# A nanobody against a Shewanella YigZ family protein

The nanobody covers a surface of this Shewanella YigZ family protein made of one face of a helix, several strands and the loops between them, where hydrophobic and charged side chains lie close together. All structures here are computed, and calculation, not experiment, decides whether a mutation helps, harms or leaves binding alone.

Target sequence: MSQQYLILAEPVEVEEEFKGSKFITLLFSIDSPQAFREQLDRIKSQYPSANHYCQAFVASIPGDNAVVGFSDDGEPAGSAGRPMLNVLTGANVGFCGVVSVRYFGGTKLGVGGLVRAYGSGVKLALSEANLLTREPTESITLQCSYSELGSVEHFCQKQQLVIENKQFAEQVVLRIKLPLSCIKSLCEQLQAIHPMAVKITRDTENS

Starting nanobody: DVQLVESGGGLVQPGGSLRLSCAASESISSSYYSAWYRQGPGEQRELVAVIPSDGETYYADSVKGRFTISRDNAKNMVYLLMSNLRPEDTAVYYCNRGGILPWGQGTQVTVSS

Structure prediction before any mutation:
Amino acid sequence: MSQQYLILAEPVEVEEEFKGSKFITLLFSIDSPQAFREQLDRIKSQYPSANHYCQAFVASIPGDNAVVGFSDDGEPAGSAGRPMLNVLTGANVGFCGVVSVRYFGGTKLGVGGLVRAYGSGVKLALSEANLLTREPTESITLQCSYSELGSVEHFCQKQQLVIENKQFAEQVVLRIKLPLSCIKSLCEQLQAIHPMAVKITRDTENS
Amino acid sequence: DVQLVESGGGLVQPGGSLRLSCAASESISSSYYSAWYRQGPGEQRELVAVIPSDGETYYADSVKGRFTISRDNAKNMVYLLMSNLRPEDTAVYYCNRGGILPWGQGTQVTVSS
Repeated sequence: MSQQYLILAEPVEVEEEFKGSKFITLLFSIDSPQAFREQLDRIKSQYPSANHYCQAFVASIPGDNAVVGFSDDGEPAGSAGRPMLNVLTGANVGFCGVVSVRYFGGTKLGVGGLVRAYGSGVKLALSEANLLTREPTESITLQCSYSELGSVEHFCQKQQLVIENKQFAEQVVLRIKLPLSCIKSLCEQLQAIHPMAVKITRDTENS
Repeated sequence: DVQLVESGGGLVQPGGSLRLSCAASESISSSYYSAWYRQGPGEQRELVAVIPSDGETYYADSVKGRFTISRDNAKNMVYLLMSNLRPEDTAVYYCNRGGILPWGQGTQVTVSS
């Protein structure tokens, strides 16, 4: 569940030719299906009169519950959008859309050829992309005594954890951002600093 | 259509500070992230900082601890606060707001003793 994923740091444009047809693949960041549609409209203005504007997107963190879409835009069913989406999901990229602009020319590719051409463009664009690794996180609340604060801070520094907030009252209350991939282990290690004096509350348990 | 305008650059002494601003000519609803890039003389454009919609920032190792990216969604602005500037920070700085948007002209930052 708590796995790393990739995001696109800058847009990418690549061009390939298959049997006389030109395929321009544009890869870009988006955070919603509406955002994808806005970018599609820009692309149609920038590359007018193309035969097809084939589409795929992952408008969320990738995975089983991802917000996805695709379109063959007049290509044979299953020959463009789904192949393009499969490449995105296989690369574990989120918040990313892709459009393949096709200017027809030369010889027909057939369905198998189209599947390969559309998939190839997305693979090439991803290979040239500047991709950043992201981890889903959750903030936790940690209560401890002043005598334990130094040990907690040392642990966070050593594990490169972000302390978002510190409140100093009768006890110390810290807000700590933890990666979901290891949140159970990190909470156990933080608790182990002082099993009776350190109290940890997860946001998902207190909402 | 949408144009990105970077500002806030200038000539500064080593150790100095600057705040760069990135404006968009109209509201942008399509961005997962906002980012700053820079390009030094004869160099490729490199990523400096990213602020995604979930708020978890990224910084290149060369600027970590000295630069802070932030945004003001109400004003549709993205900022880069640069502190403790060094001569190697000299570059044209560009912002990116996601999507397929053209690069702006950038803003020149020159750090010279």

Numbering runs sequentially along each chain, not by an antibody scheme. Each trial mutates the current lead, initially the starting nanobody, and is compared with it.

## CDR1 and CDR3 along the helix

What does S29G do, removing a CDR1 serine that hydrogen-bonds to target E38? It is predicted to be neutral, and the lead stays. Glycine makes no steady contact, and the salt bridge from binder E56 to target K177 also disappears. The serine's bond probably contributes little.

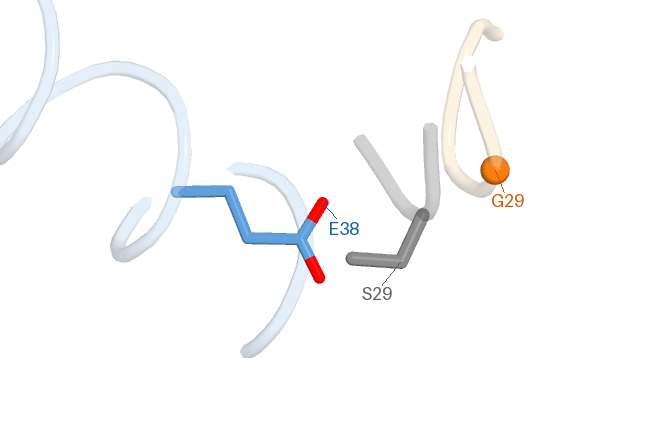
S29G beside target E38, with the old side chain gray, the new one orange and target residues blue. The close-ups each come from a single predicted structure, whose polar contacts are dashed; the discussion ignores those that don't recur across predictions.

In CDR3, I100 packs against target R42 and I43, and its backbone bonds to target Q39. How does I100A fare? The modelled interaction gets much weaker. No reliable pose emerges, which suggests that a methyl group cannot replace the isoleucine's hydrophobic bulk.

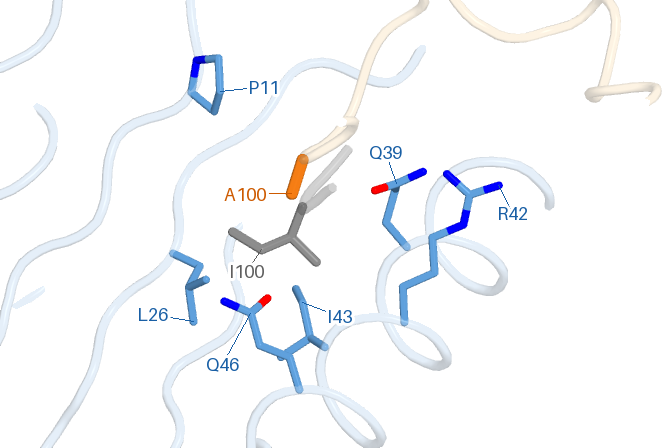
I100A with target P11, L26, Q39, R42, I43 and Q46.

What about L101R, at the neighbouring leucine that rests on target R42? This is predicted to be deleterious. The arginine forms a salt bridge with target E13, packs against target Q46 and Y47, and hydrogen-bonds to that tyrosine. These gains do not explain the result, though removing water from a charged group may cost more than they return.

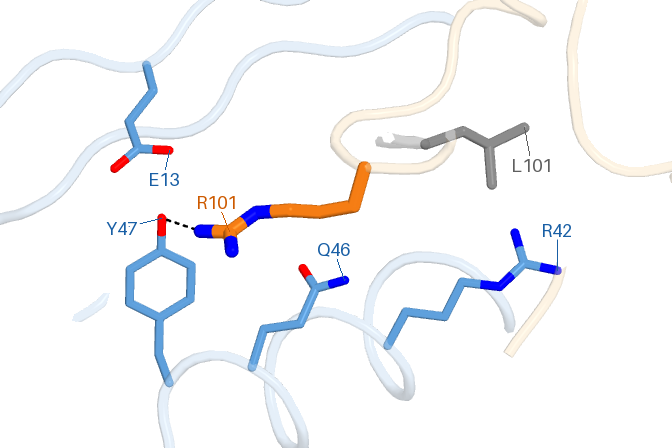
L101R with target E13, R42, Q46 and Y47.

## Across the strands, loops and helix

CDR2's E56 pairs with target K177 and bonds through its backbone to target R134, while CDR3's G98 only grazes target S29. What follows from E56N with G98D? The pair is predicted to be strongly deleterious, and the nanobody cannot be placed with confidence. Either the lost charge at 56 or crowding at 98 could be responsible.

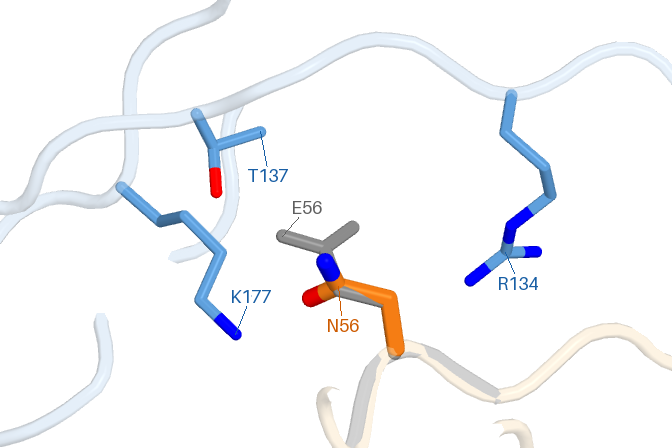
E56N, laid onto the lead's pose, with target R134, T137 and K177.

How does CDR1 respond to S29F plus Y33D? Binder S29 bonds to target E38, while Y33 packs on target L8, A9 and S29 and bonds to the backbone of target A9 and E10. The modelled interaction weakens sharply, leaving no dependable pose. Phenylalanine may be too bulky, or aspartate may be repelled by target E10, but the trial cannot separate the two.

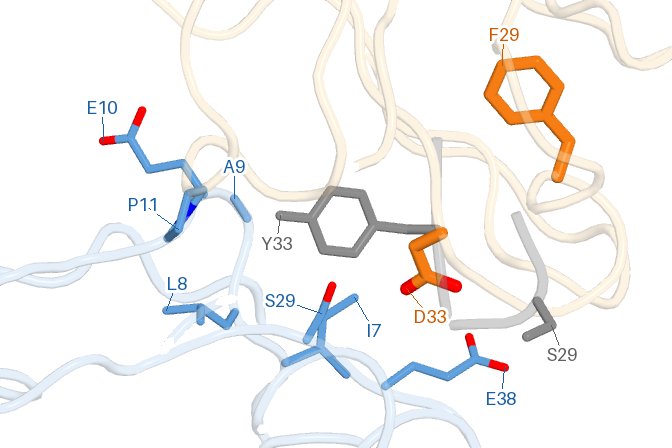
Y33D and S29F, laid onto the lead's pose, with target I7, L8, A9, E10, P11, S29 and E38.

What happens with I100Q, which puts a polar amide where isoleucine meets target R42 and I43? The prediction is strongly deleterious, with no convincing pose. Since alanine also fares badly, the position seems to need hydrophobic character as well as size.

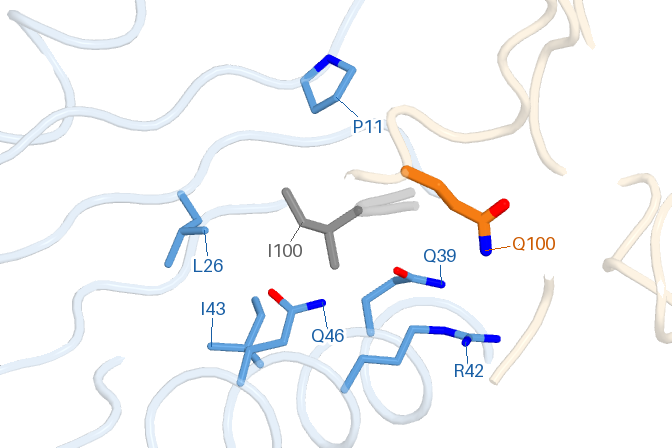
I100Q, laid onto the lead's pose, with target P11, L26, Q39, R42, I43 and Q46.

And S29A, which drops the hydroxyl that bonds to target E38? The modelled interaction is essentially unchanged, so the lead keeps serine. Alanine merely brushes target D31. Like glycine, it suggests that this hydrogen bond is dispensable.

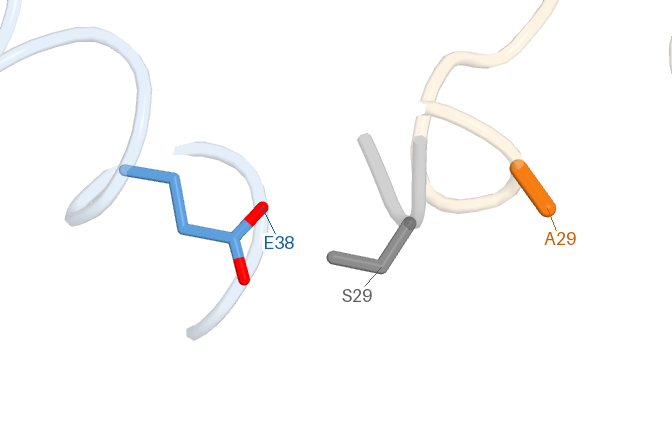
S29A beside target E38.

Y58 in CDR2 lies against target L132. What is the effect of Y58S? The modelled interaction gets weaker. The pose becomes uncertain, plausibly because serine is too small and polar to cover the leucine as an aromatic ring does.

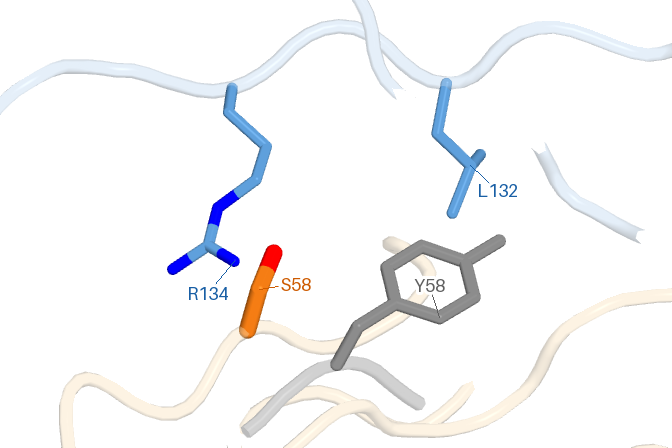
Y58S with target L132 and R134.

How does Y32R fare, where the CDR1 tyrosine packs against target I7 and F95? It is predicted to be highly deleterious. No trustworthy pose is found, and a flexible, charged side chain is probably a poor partner for these hydrophobic residues.

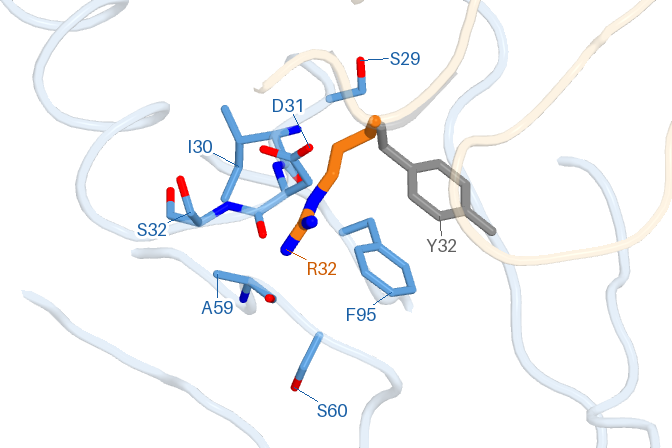
Y32R, laid onto the lead's pose, with target S29, I30, D31, S32, A59, S60 and F95.

## CDR3 and CDR2 on either side of the site

G99 in CDR3 hydrogen-bonds through its backbone to target S29. What does G99M bring? The modelled interaction gets stronger, and this variant becomes the current lead. Methionine packs against target Q39 in place of the glycine's bonds. Binder N96 now touches target P11, the I100 backbone bonds to target Q46, and E56 forms a salt bridge with target R134, while L101 leaves target R42. The benefit may come from both the added packing and a resettling of the loop.

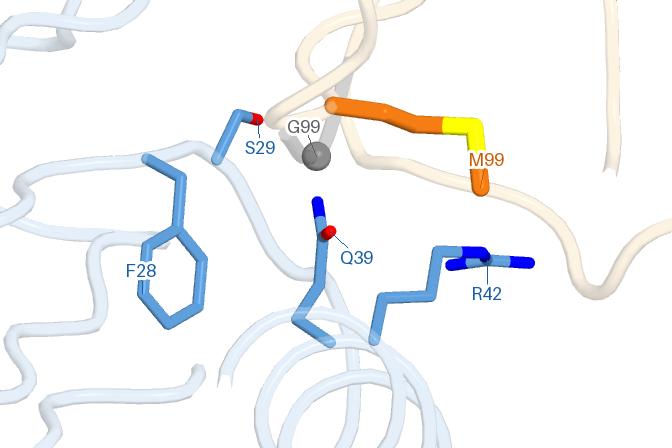
G99M with target F28, S29, Q39 and R42.

In this lead, E56 has a salt bridge and a backbone bond to target R134, and I100 packs on target L26 and F28 while its backbone bonds to target Q39 and Q46. What comes of E56F with I100N? Predicted binding falls steeply, and no pose is well supported. Asparagine fits the pattern of poorly tolerated replacements at 100, but the lost charge at 56 may also matter.

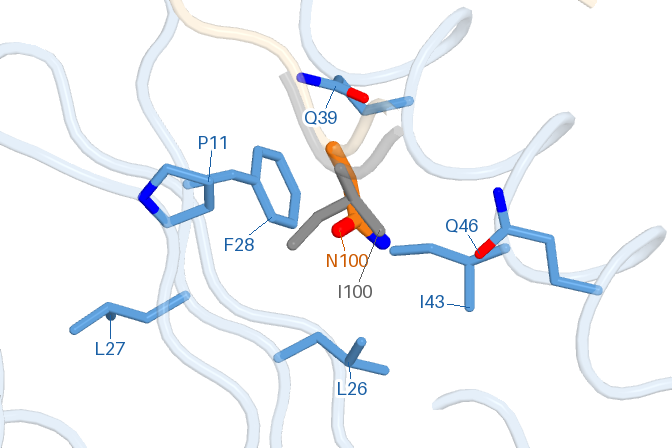
I100N, laid onto the lead's pose, with target P11, L26, L27, F28, Q39, I43 and Q46.

What if P52D and M99G are combined, replacing a CDR2 proline that rests on target R134 and the methionine that rests on target Q39? The modelled interaction gets far weaker, with no settled pose. Restoring glycine undoes the earlier gain, but it also makes this variant the starting nanobody plus P52D, so the aspartate probably accounts for the lost pose. Despite the nearby arginine, another acid may be unwelcome beside binder D54 and E56.

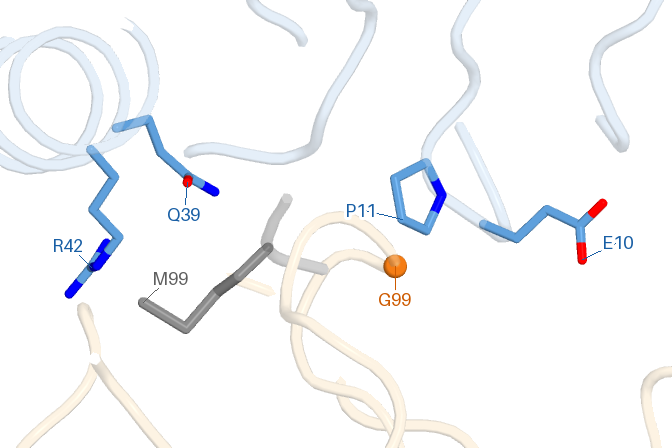
M99G, laid onto the lead's pose, with target E10, P11, Q39 and R42.

## Around target I7 and R134

Y33 still packs on target L8, A9 and S29 and bonds to the backbone of target A9 and E10, and P52 still lies on target R134. How do Y33N and P52Q fare together? They are predicted to be strongly beneficial, and both join M99 in the current lead.

N33 hydrogen-bonds to the backbone of target L8, packs on target S29 and bonds to it through its own backbone. Q52 packs against target I7 and R134 and hydrogen-bonds to the arginine. Elsewhere, binder E26 gains a salt bridge with target R42, S31 pairs backbones with target D31, and Y37 bonds to target E10. Binder Y37 loses its bond to the target A9 backbone, E56 its bridge to target R134, and G98 its backbone pairing with target S29. Neutral amides may suit these positions because they can donate and accept hydrogen bonds without adding charge, though neither mutation can be credited alone.

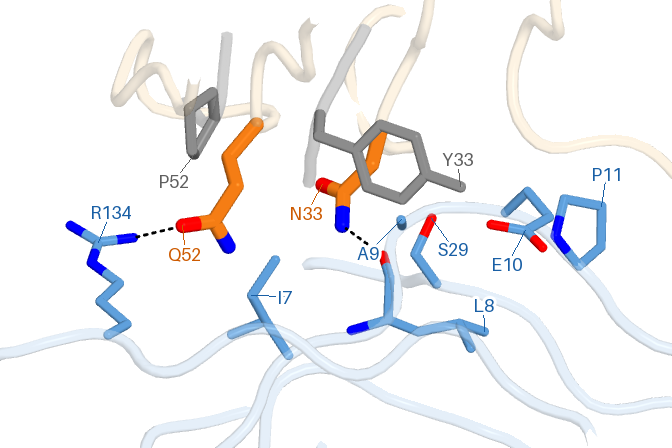
Y33N and P52Q with target I7, L8, A9, E10, P11, S29 and R134.

D54 forms a salt bridge with target R134, and I100 now sits against target P11, E13 and L26. What is the result of D54E with I100Q? The combination is predicted to be severely deleterious, and the pose cannot be trusted. I100Q alone did comparable harm in the starting nanobody, so this says little about the longer acid at 54.

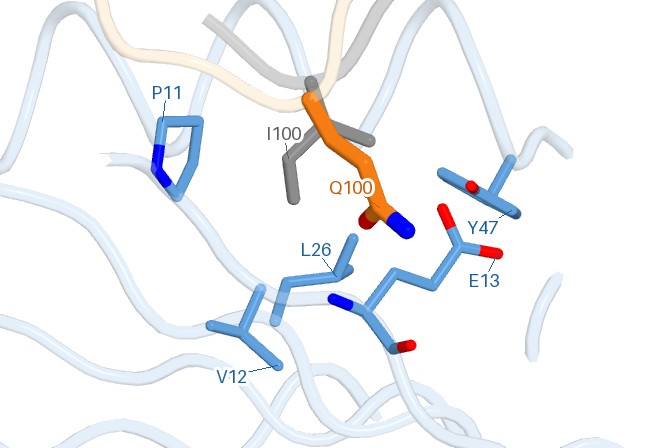
I100Q, laid onto the lead's pose, with target P11, V12, E13, L26 and Y47.

What does D54W do, putting a large aromatic ring in place of the acid paired with target R134? The modelled interaction gets much weaker. Tryptophan packs against target I7, F95 and R134. Binder E56 regains its bridge to target R134, and N33 and S53 make new bonds to target S29 and D31, respectively. However, binder E26 loses its bridge to target R42, and S31 and N33 lose their backbone bonds to target D31 and S29. The new contacts apparently cannot repay the loss of the aspartate's salt bridge and the disturbance to CDR1.

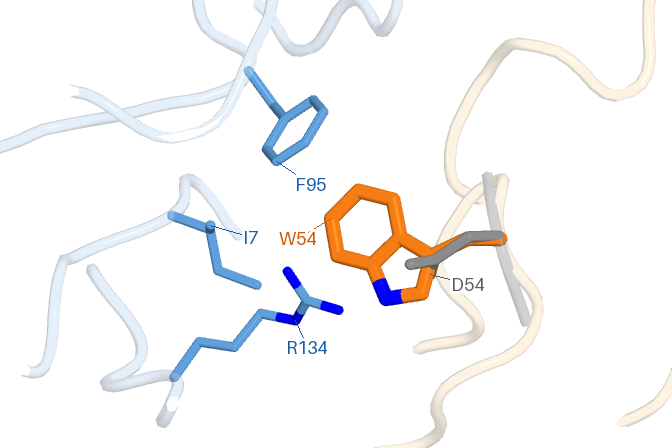
D54W with target I7, F95 and R134.

## The whole interface

The best design carries Y33N, P52Q and G99M. Its modelled interaction is far stronger than that of the starting nanobody, and its interface is predicted with confidence.

Final nanobody: DVQLVESGGGLVQPGGSLRLSCAASESISSSYNSAWYRQGPGEQRELVAVIQSDGETYYADSVKGRFTISRDNAKNMVYLLMSNLRPEDTAVYYCNRGMILPWGQGTQVTVSS

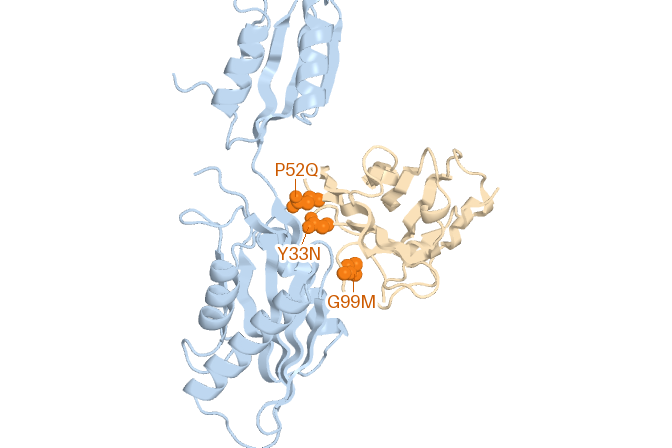
The final complex, with the target pale blue, the nanobody pale orange and the side chains that differ from the start as orange spheres.

What does this target want from a binder? The predictions favor a bulky hydrophobic side chain at binder position 100, where isoleucine ends up against target P11, E13 and L26, and methionine over glycine at 99, against the helix. They also favor keeping Y58 over target L132 and keeping Y32, which finishes against target A35 and Q39. Among the polar contacts, they favor D54 paired with target R134, and the amides N33 and Q52 taken together. Binder E56 bridges to target K177 but is never mutated alone, and position 29 accepts serine, alanine or glycine in the starting background.

The predictions argue against small or polar residues at 100, arginine at 32 or 101, serine at 58, tryptophan at 54 and probably aspartate at 52. As L101R and D54W illustrate, new contacts at the mutated position do not by themselves mean stronger predicted binding.